# Side-chain swaps in a minibinder against a GntR family regulator

The target is a GntR family transcriptional regulator from Xanthomonadaceae.

Target sequence: MLRLQISEASHTPKATQVVNGIKAAVFAGQLKAGDRLPSVRDAADLWKVPKDIVARAYKTLLRENVVQDTDDRGPLPRYIVSETVHIPAQAEREQKMDGLVTAMVAQARKLGFSVEEIESASVRVLAKLIASKRKKKATV

Starting binder: SDDLTAEEALNRFYDNMFEFNNYLEAESSEDSPFGGAFSEEEIEEMKAFFSALYEAMKERLRRQ

Folding the sequences together gives this model.
Amino acid sequence: MLRLQISEASHTPKATQVVNGIKAAVFAGQLKAGDRLPSVRDAADLWKVPKDIVARAYKTLLRENVVQDTDDRGPLPRYIVSETVHIPAQAEREQKMDGLVTAMVAQARKLGFSVEEIESASVRVLAKLIASKRKKKATV
Amino acid sequence: SDDLTAEEALNRFYDNMFEFNNYLEAESSEDSPFGGAFSEEEIEEMKAFFSALYEAMKERLRRQ
């Protein structure tokens, strides 16, 4: 069951938070092509956001071809992860995470925090991601 | 942009931290390409580091 963390404190609109959470899950392989998303009603209950916010998020995911509408009139939810979804390469996902850390470093620096202290944290995270890639390659 | 205020920097830090945590959780799953590269303890340590930095930034901004 897909769980998304929706923040009331975030300045990112809730619809965008839902989009980003689902994209992250799909790109990381937690959700696979053909997997069903919860209905708009069920997702609203599960993620504790208004139905119109979920509908807006699903519309964005449809437009971006992350999700597709099966037009299924049965009991199953009608939206699935697109059978033709584009999955970013490993390097692209790593670059995205590194970019987020880089942005956080810049923002902490704006408030006067030490570059060395912040850089040390980002290097540790990057090193862990690199080690994970080597481990996965070795087990193929 | 070039005129990012301290308050805007703090808000952007929070949003970036939140998105990073989402990626971190997703990349640690058994089904991800990272296949549990980070232990649950390591994930919590990284989250705690950035959360503590965020709280320190809030305190500095509150002083001014």
């Amino acid at each position: 069951m897909l769980r998304l963390q929706i923040s009331e404190a975030s300045h990112t609109p809730k619809a965008t938070q839902v989009v980003n959470g689902i994209k992250a899950a799909v790109f990381a392989g937690q959700l696979k092509a053909g997997d069903r998303l919860p209905s708009v009603r069920d997702a609203a209950d599960l993620w504790k956001v208004p139905k119109d916010i979920v509908a807006r998020a699903y519309k964005t995911l449809l437009r971006e071809n992350v999700v597709q509408d099966t037009d299924d009139r049965g009991p199953l939810p009608r939206y699935i992860v697109s059978e033709t979804v584009h999955i970013p390469a490993q390097a692209e996902r790593e670059q995205k995470m590194d970019g987020l850390v880089t942005a956080m470093v810049a923002q902490a620096r704006k408030l006067g925090f030490s570059v060395e202290e912040i850089e040390s944290a980002s290097v540790r995270v990057l090193a862990k991601l690199i080690a994970s890639k080597r481990k996965k390659k070795a087990t193929v | 942009s070039d005129d990012l205020t301290a308050e805007e920097a703090l808000n952007r830090f929070y949003d970036n931290m939140f998105e990073f945590n989402n990626y971190l959780e997703a990349e640690s799953s058994e089904d991800s390409p990272f296949g549990g590269a980070f232990s649950e303890e390591e994930i919590e340590e990284m989250k705690a580091f950035f959360s503590a930095l965020y709280e320190a930034m809030k305190e500095r901004l509150r002083r001014q």

All structures and binding effects described here are computed predictions, not measurements.

## Trial 1: E27→L + F34→Y

Problem: How do these swaps, in the binder's first helix and the following loop, affect the starting baseline?

Solution: They are predicted to improve binding, and both enter the baseline. Position 27 trades a salt bridge with target R93 for nonpolar contact with target F27 and A28, a patch that plausibly suits leucine. Residue 34 shifts from target Q90 to A28 and R93. Either swap could be responsible.

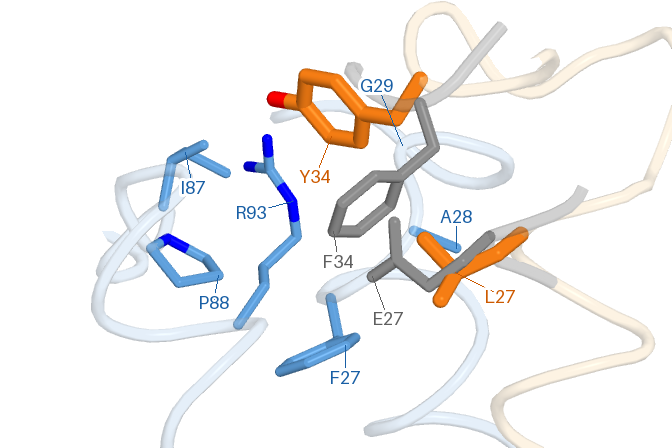
E27→L + F34→Y near target F27, A28 and R93, with the old binder overlaid on the new pose (old side chains gray, new orange, target blue). These views use one predicted model apiece and draw its polar contacts as dashes; a bond that most other predictions lack is treated as absent in the text.

## Trial 2: F13→R + N16→H

Problem: What happens with arginine and histidine in the first helix?

Solution: Predicted affinity falls sharply. In the baseline, binder F13 and N16 both touch target M104 and hydrogen-bond to target Q107, F13 through its backbone. The variant cannot be placed reliably, so the cost of burying a charge is only a possible explanation.

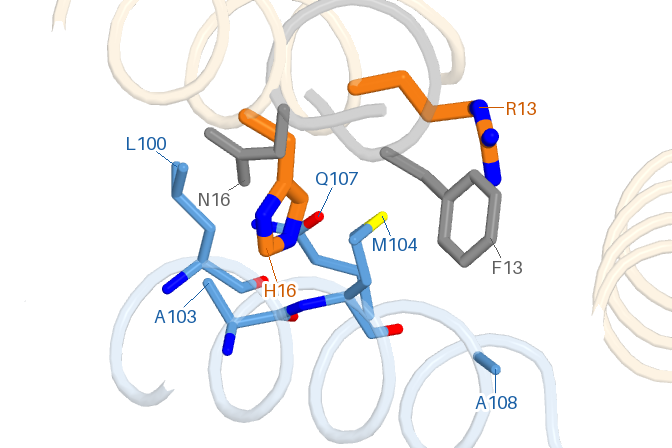
F13→R + N16→H overlaid on the earlier pose, near target M104 and Q107.

## Trial 3: A6→V + F13→I

Problem: How do two branched, nonpolar residues fare in this helix?

Solution: The design ranks far lower, with no dependable bound structure. Binder A6 previously met target L111, and F13 met target M104 and Q107. Valine and isoleucine branch near the backbone, which may disturb the helix or its fit.

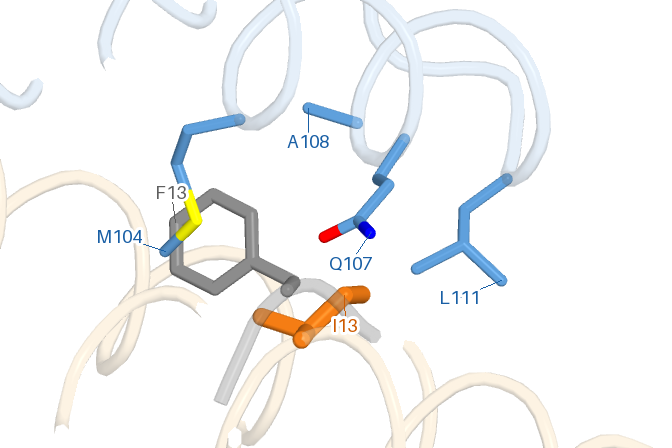
F13→I beside target M104, Q107, A108 and L111.

## Trial 4: A9→S + S29→F

Problem: What follows from a serine in the first helix and a ring in the loop?

Solution: The pair is predicted to weaken binding. Serine keeps alanine's contacts with target Q107 and K110. Binder F29 still touches target Q30 but cannot make the old side-chain hydrogen bond, which may contribute.

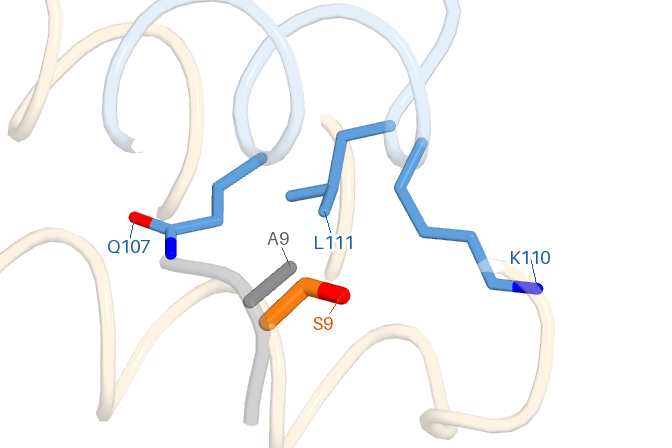
A9→S beside target Q107, K110 and L111.

## Trial 5: A9→G + Y34→I

Problem: What does shrinking these helix and loop residues do?

Solution: It is predicted to impair binding. Glycine loses target K110 and only grazes Q107, while isoleucine keeps target R93 but loses A28. Reduced contact and glycine's flexibility could both matter.

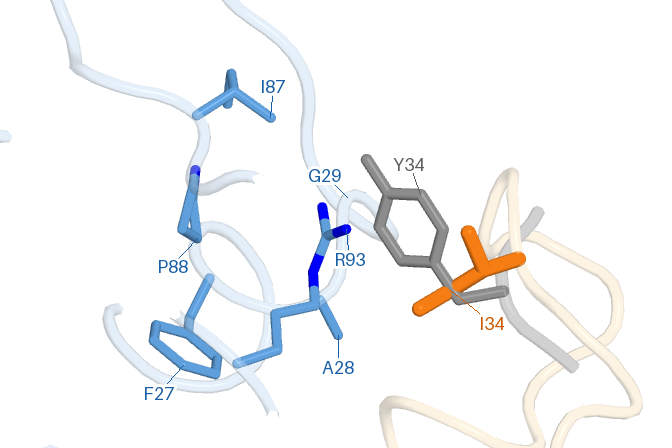
Y34→I near target A28, I87, P88 and R93.

## Trial 6: N22→F + L53→M

Problem: How does the design respond to one swap in each helix?

Solution: Predicted affinity falls. Position 22, formerly at the fringe of target Q5 and A24, now reaches target L4 and G21. Binder L53 rested against target A108 and F113, whereas methionine only brushes target A108 and I118, suggesting a looser hydrophobic fit.

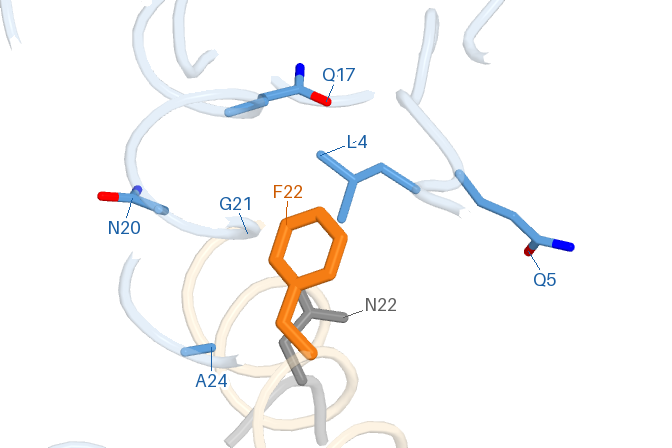
N22→F near target L4, Q5, G21 and A24.

## Trial 7: E19→L + F38→Y

Problem: What comes of removing a first-helix charge and adding a loop hydroxyl?

Solution: This is predicted to strengthen binding, and both swaps join the baseline. Position 19 gives up its salt bridge with target K96, keeps target L100 and gains N20. Position 38, previously without steady contact, just reaches target M97. Leucine may cover the surface better, though neither swap is tested alone.

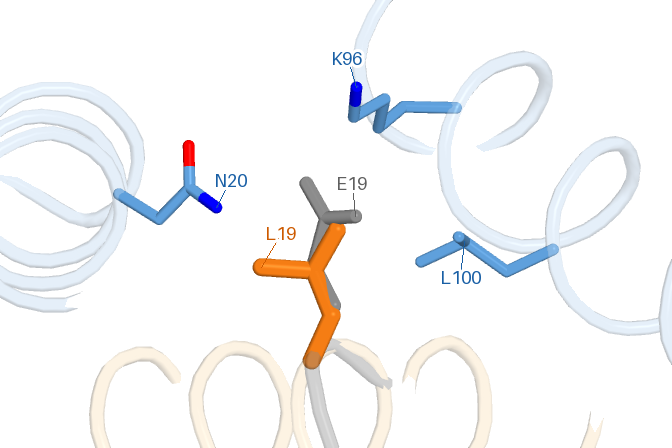
E19→L beside target N20, K96 and L100.

## Trial 8: N11→D + N22→F

Problem: Does replacing two first-helix asparagines matter?

Solution: It is predicted to be harmful. Residue 11 stays against target H11, while residue 22 exchanges faint contact with target Q5 and A24 for G21. These contacts offer no clear explanation.

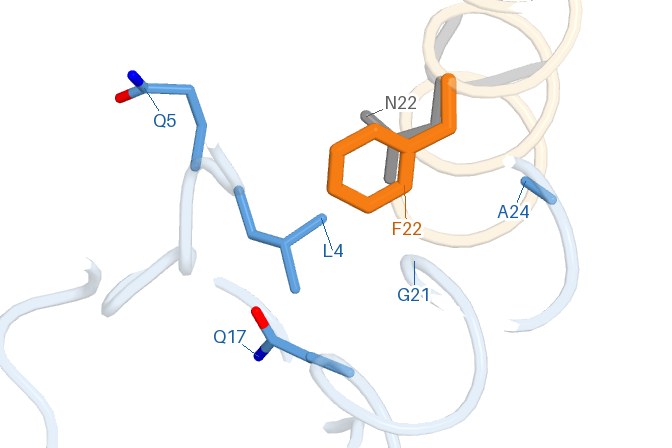
N22→F near target Q5, G21 and A24.

## Trial 9: N11→D + K47→Q

Problem: What if the same aspartate accompanies a second-helix swap?

Solution: Predicted affinity is about unchanged, so the baseline stays. Residue 11 still meets target H11, and position 47 has no lasting target contact in either form. This points to N22→F as the likely liability in trial 8.

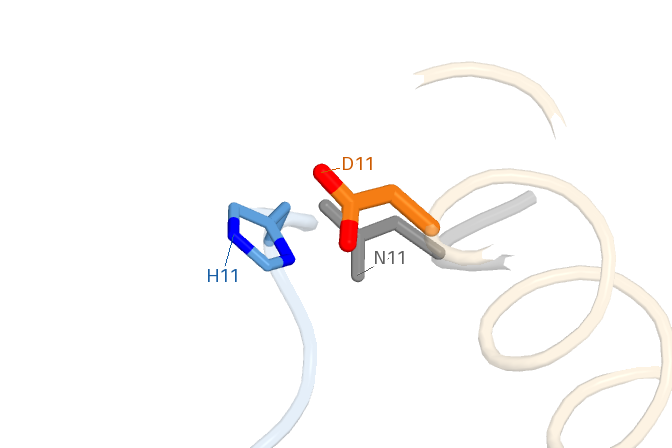
N11→D beside target H11.

## Trial 10: L53→Y + R60→K

Problem: How do tyrosine and lysine fare in the second helix?

Solution: They are predicted to weaken binding greatly. Tyrosine keeps target F113 but shifts from A108 to I118, perhaps being too bulky for leucine's place. Lysine retains the hydrogen bond to target G112's backbone, yet loses arginine's salt bridge with target E117.

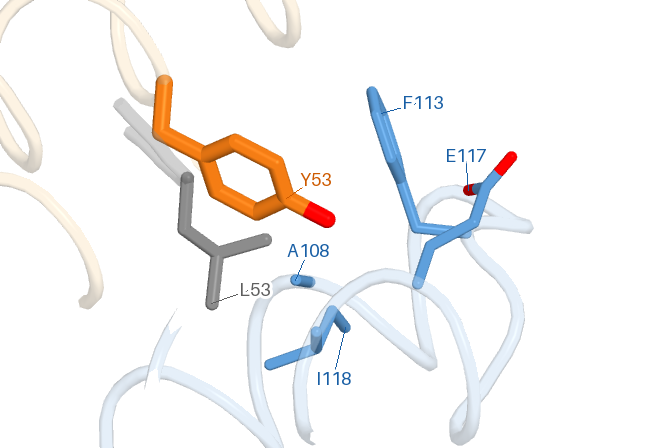
L53→Y among target A108, F113, E117 and I118.

## Trial 11: R12→K + E45→A

Problem: What results from changing a charged residue in each helix?

Solution: The pair is predicted to be harmless, but is not kept. Lysine touches target Q107 as arginine did. Position 45 goes from resting on target L126 to skimming V125, L126 and L129, suggesting that the glutamate contributes little.

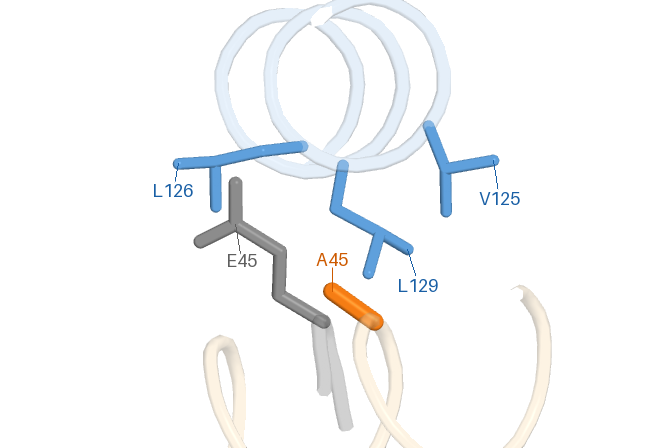
E45→A near target V125, L126 and L129.

## Trial 12: R12→K + F18→Q

Problem: What if that lysine comes with the removal of a first-helix ring?

Solution: The design ranks about the same, and the baseline stands. Lysine again meets target Q107, but glutamine loses the ring's contacts with target Q5, I6, S7 and Q17. Binder Y14 moves its hydrogen bond from target S7 to S10, so this region may be adaptable.

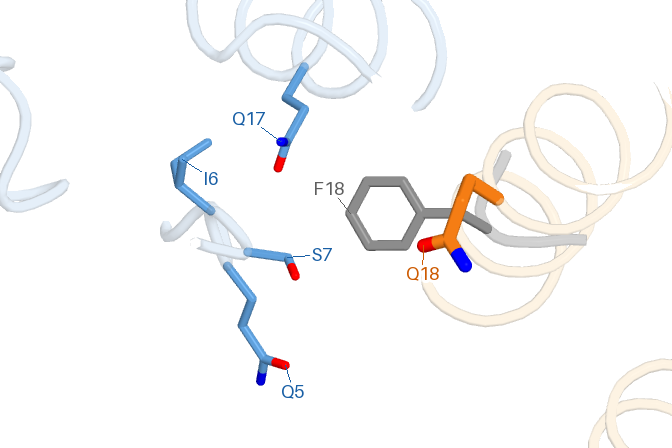
F18→Q near target Q5, I6, S7 and Q17.

## Trial 13: L19→E + L27→I

Problem: What is the effect of replacing two first-helix leucines?

Solution: Predicted affinity falls steeply. Glutamate restores the salt bridge with target K96 but loses N20, while isoleucine keeps target A28 but loses F27. The bridge apparently cannot make up for what the leucines provide.

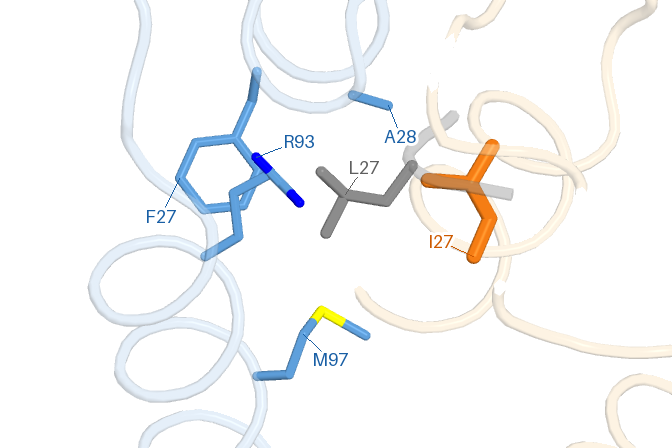
L27→I near target F27, A28, R93 and M97.

## Trial 14: L27→D + M57→I

Problem: How do an acid in the first helix and a branched residue in the second compare with the baseline?

Solution: The variant ranks far lower. Aspartate leaves target F27 and A28 for a salt bridge with R93, echoing the starting design. Isoleucine retains methionine's contacts with target A108, L111 and F113, so suspicion falls on position 27, without clearing 57.

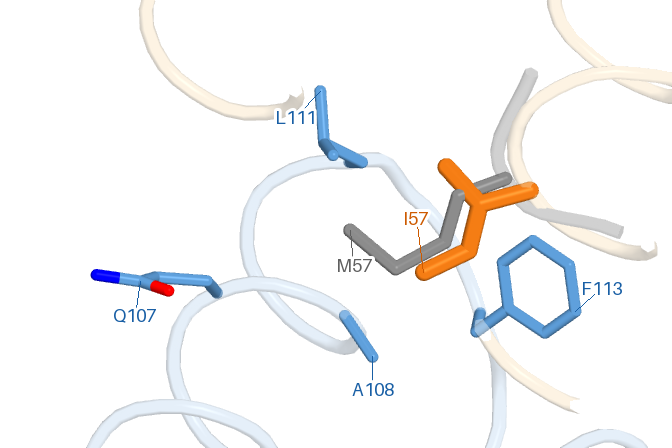
M57→I beside target A108, L111 and F113.

## Trial 15: Y23→W + P33→W

Problem: What do tryptophans do in the first helix and loop?

Solution: They are predicted to impair binding severely. Residue 23 trades target K96 for R93. Residue 33, formerly touching only target G29, adds hydrogen bonds to the target backbone at F27 and A28. However, binder L27 loses target F27 and binder S29 loses its bond to target Q30, so the rings may displace their neighbors.

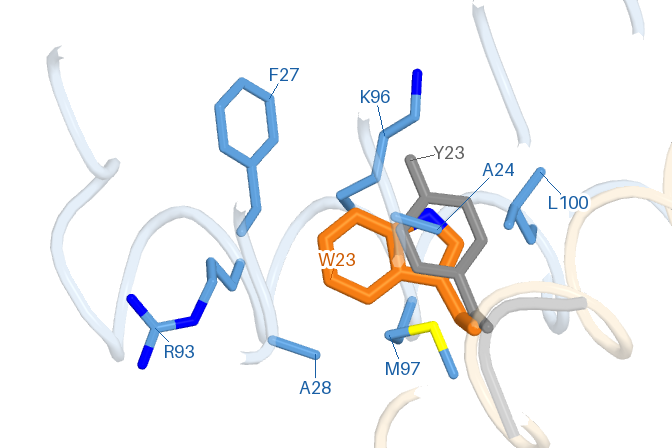
Y23→W among target A24, F27, R93, K96 and M97.

## Trial 16: L19→V + Y34→N

Problem: What happens with smaller side chains at these helix and loop positions?

Solution: Predicted affinity falls. Valine keeps target L100 but misses N20. Asparagine hydrogen-bonds to target R93, as the baseline tyrosine does, but loses A28. Both may be too short to span their sites.

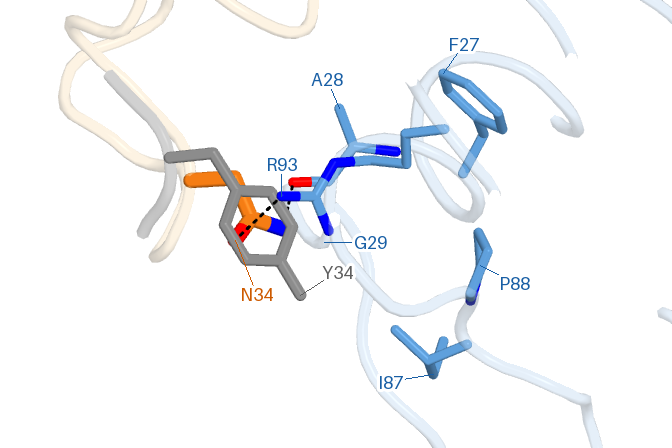
Y34→N near target A28, I87, P88 and R93.

## The final design

The best design comes from trial 7 and carries E19→L + E27→L + F34→Y + F38→Y. It ranks far higher than the start, with a confidently predicted interface.

Final binder: SDDLTAEEALNRFYDNMFLFNNYLEALSSEDSPYGGAYSEEEIEEMKAFFSALYEAMKERLRRQ

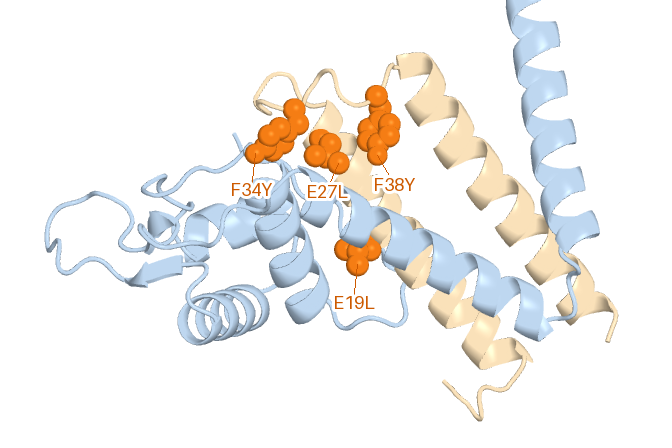
The final complex, with the target pale blue, the binder pale orange and the swapped side chains as orange spheres.

## What this target wants from a binder

The predictions favor a broad hydrophobic face. Binder F13, F20 and F50 surround target M104, Y23 lies against target A24, F27 and M97, and L53 and M57 cover target A108 and F113. Binder N16 and R60 add polar links to target Q107 and E117, respectively. Binder F20 and F50 are never swapped, so their roles rest on modelled contacts alone.

Leucine is favored at binder positions 19 and 27, even though acids there can form salt bridges. The preferred design also has alanine at 9 and a tyrosine at 34 that spans target A28 and R93. Binder positions 11, 12, 18, 45 and 47 appear to tolerate the swaps tried.

The predictions argue against replacing binder F13, shortening 19 or 34, and introducing larger rings at 22, 23, 29, 33 or 53. Because the swaps come in pairs, these warnings about single positions remain inferences.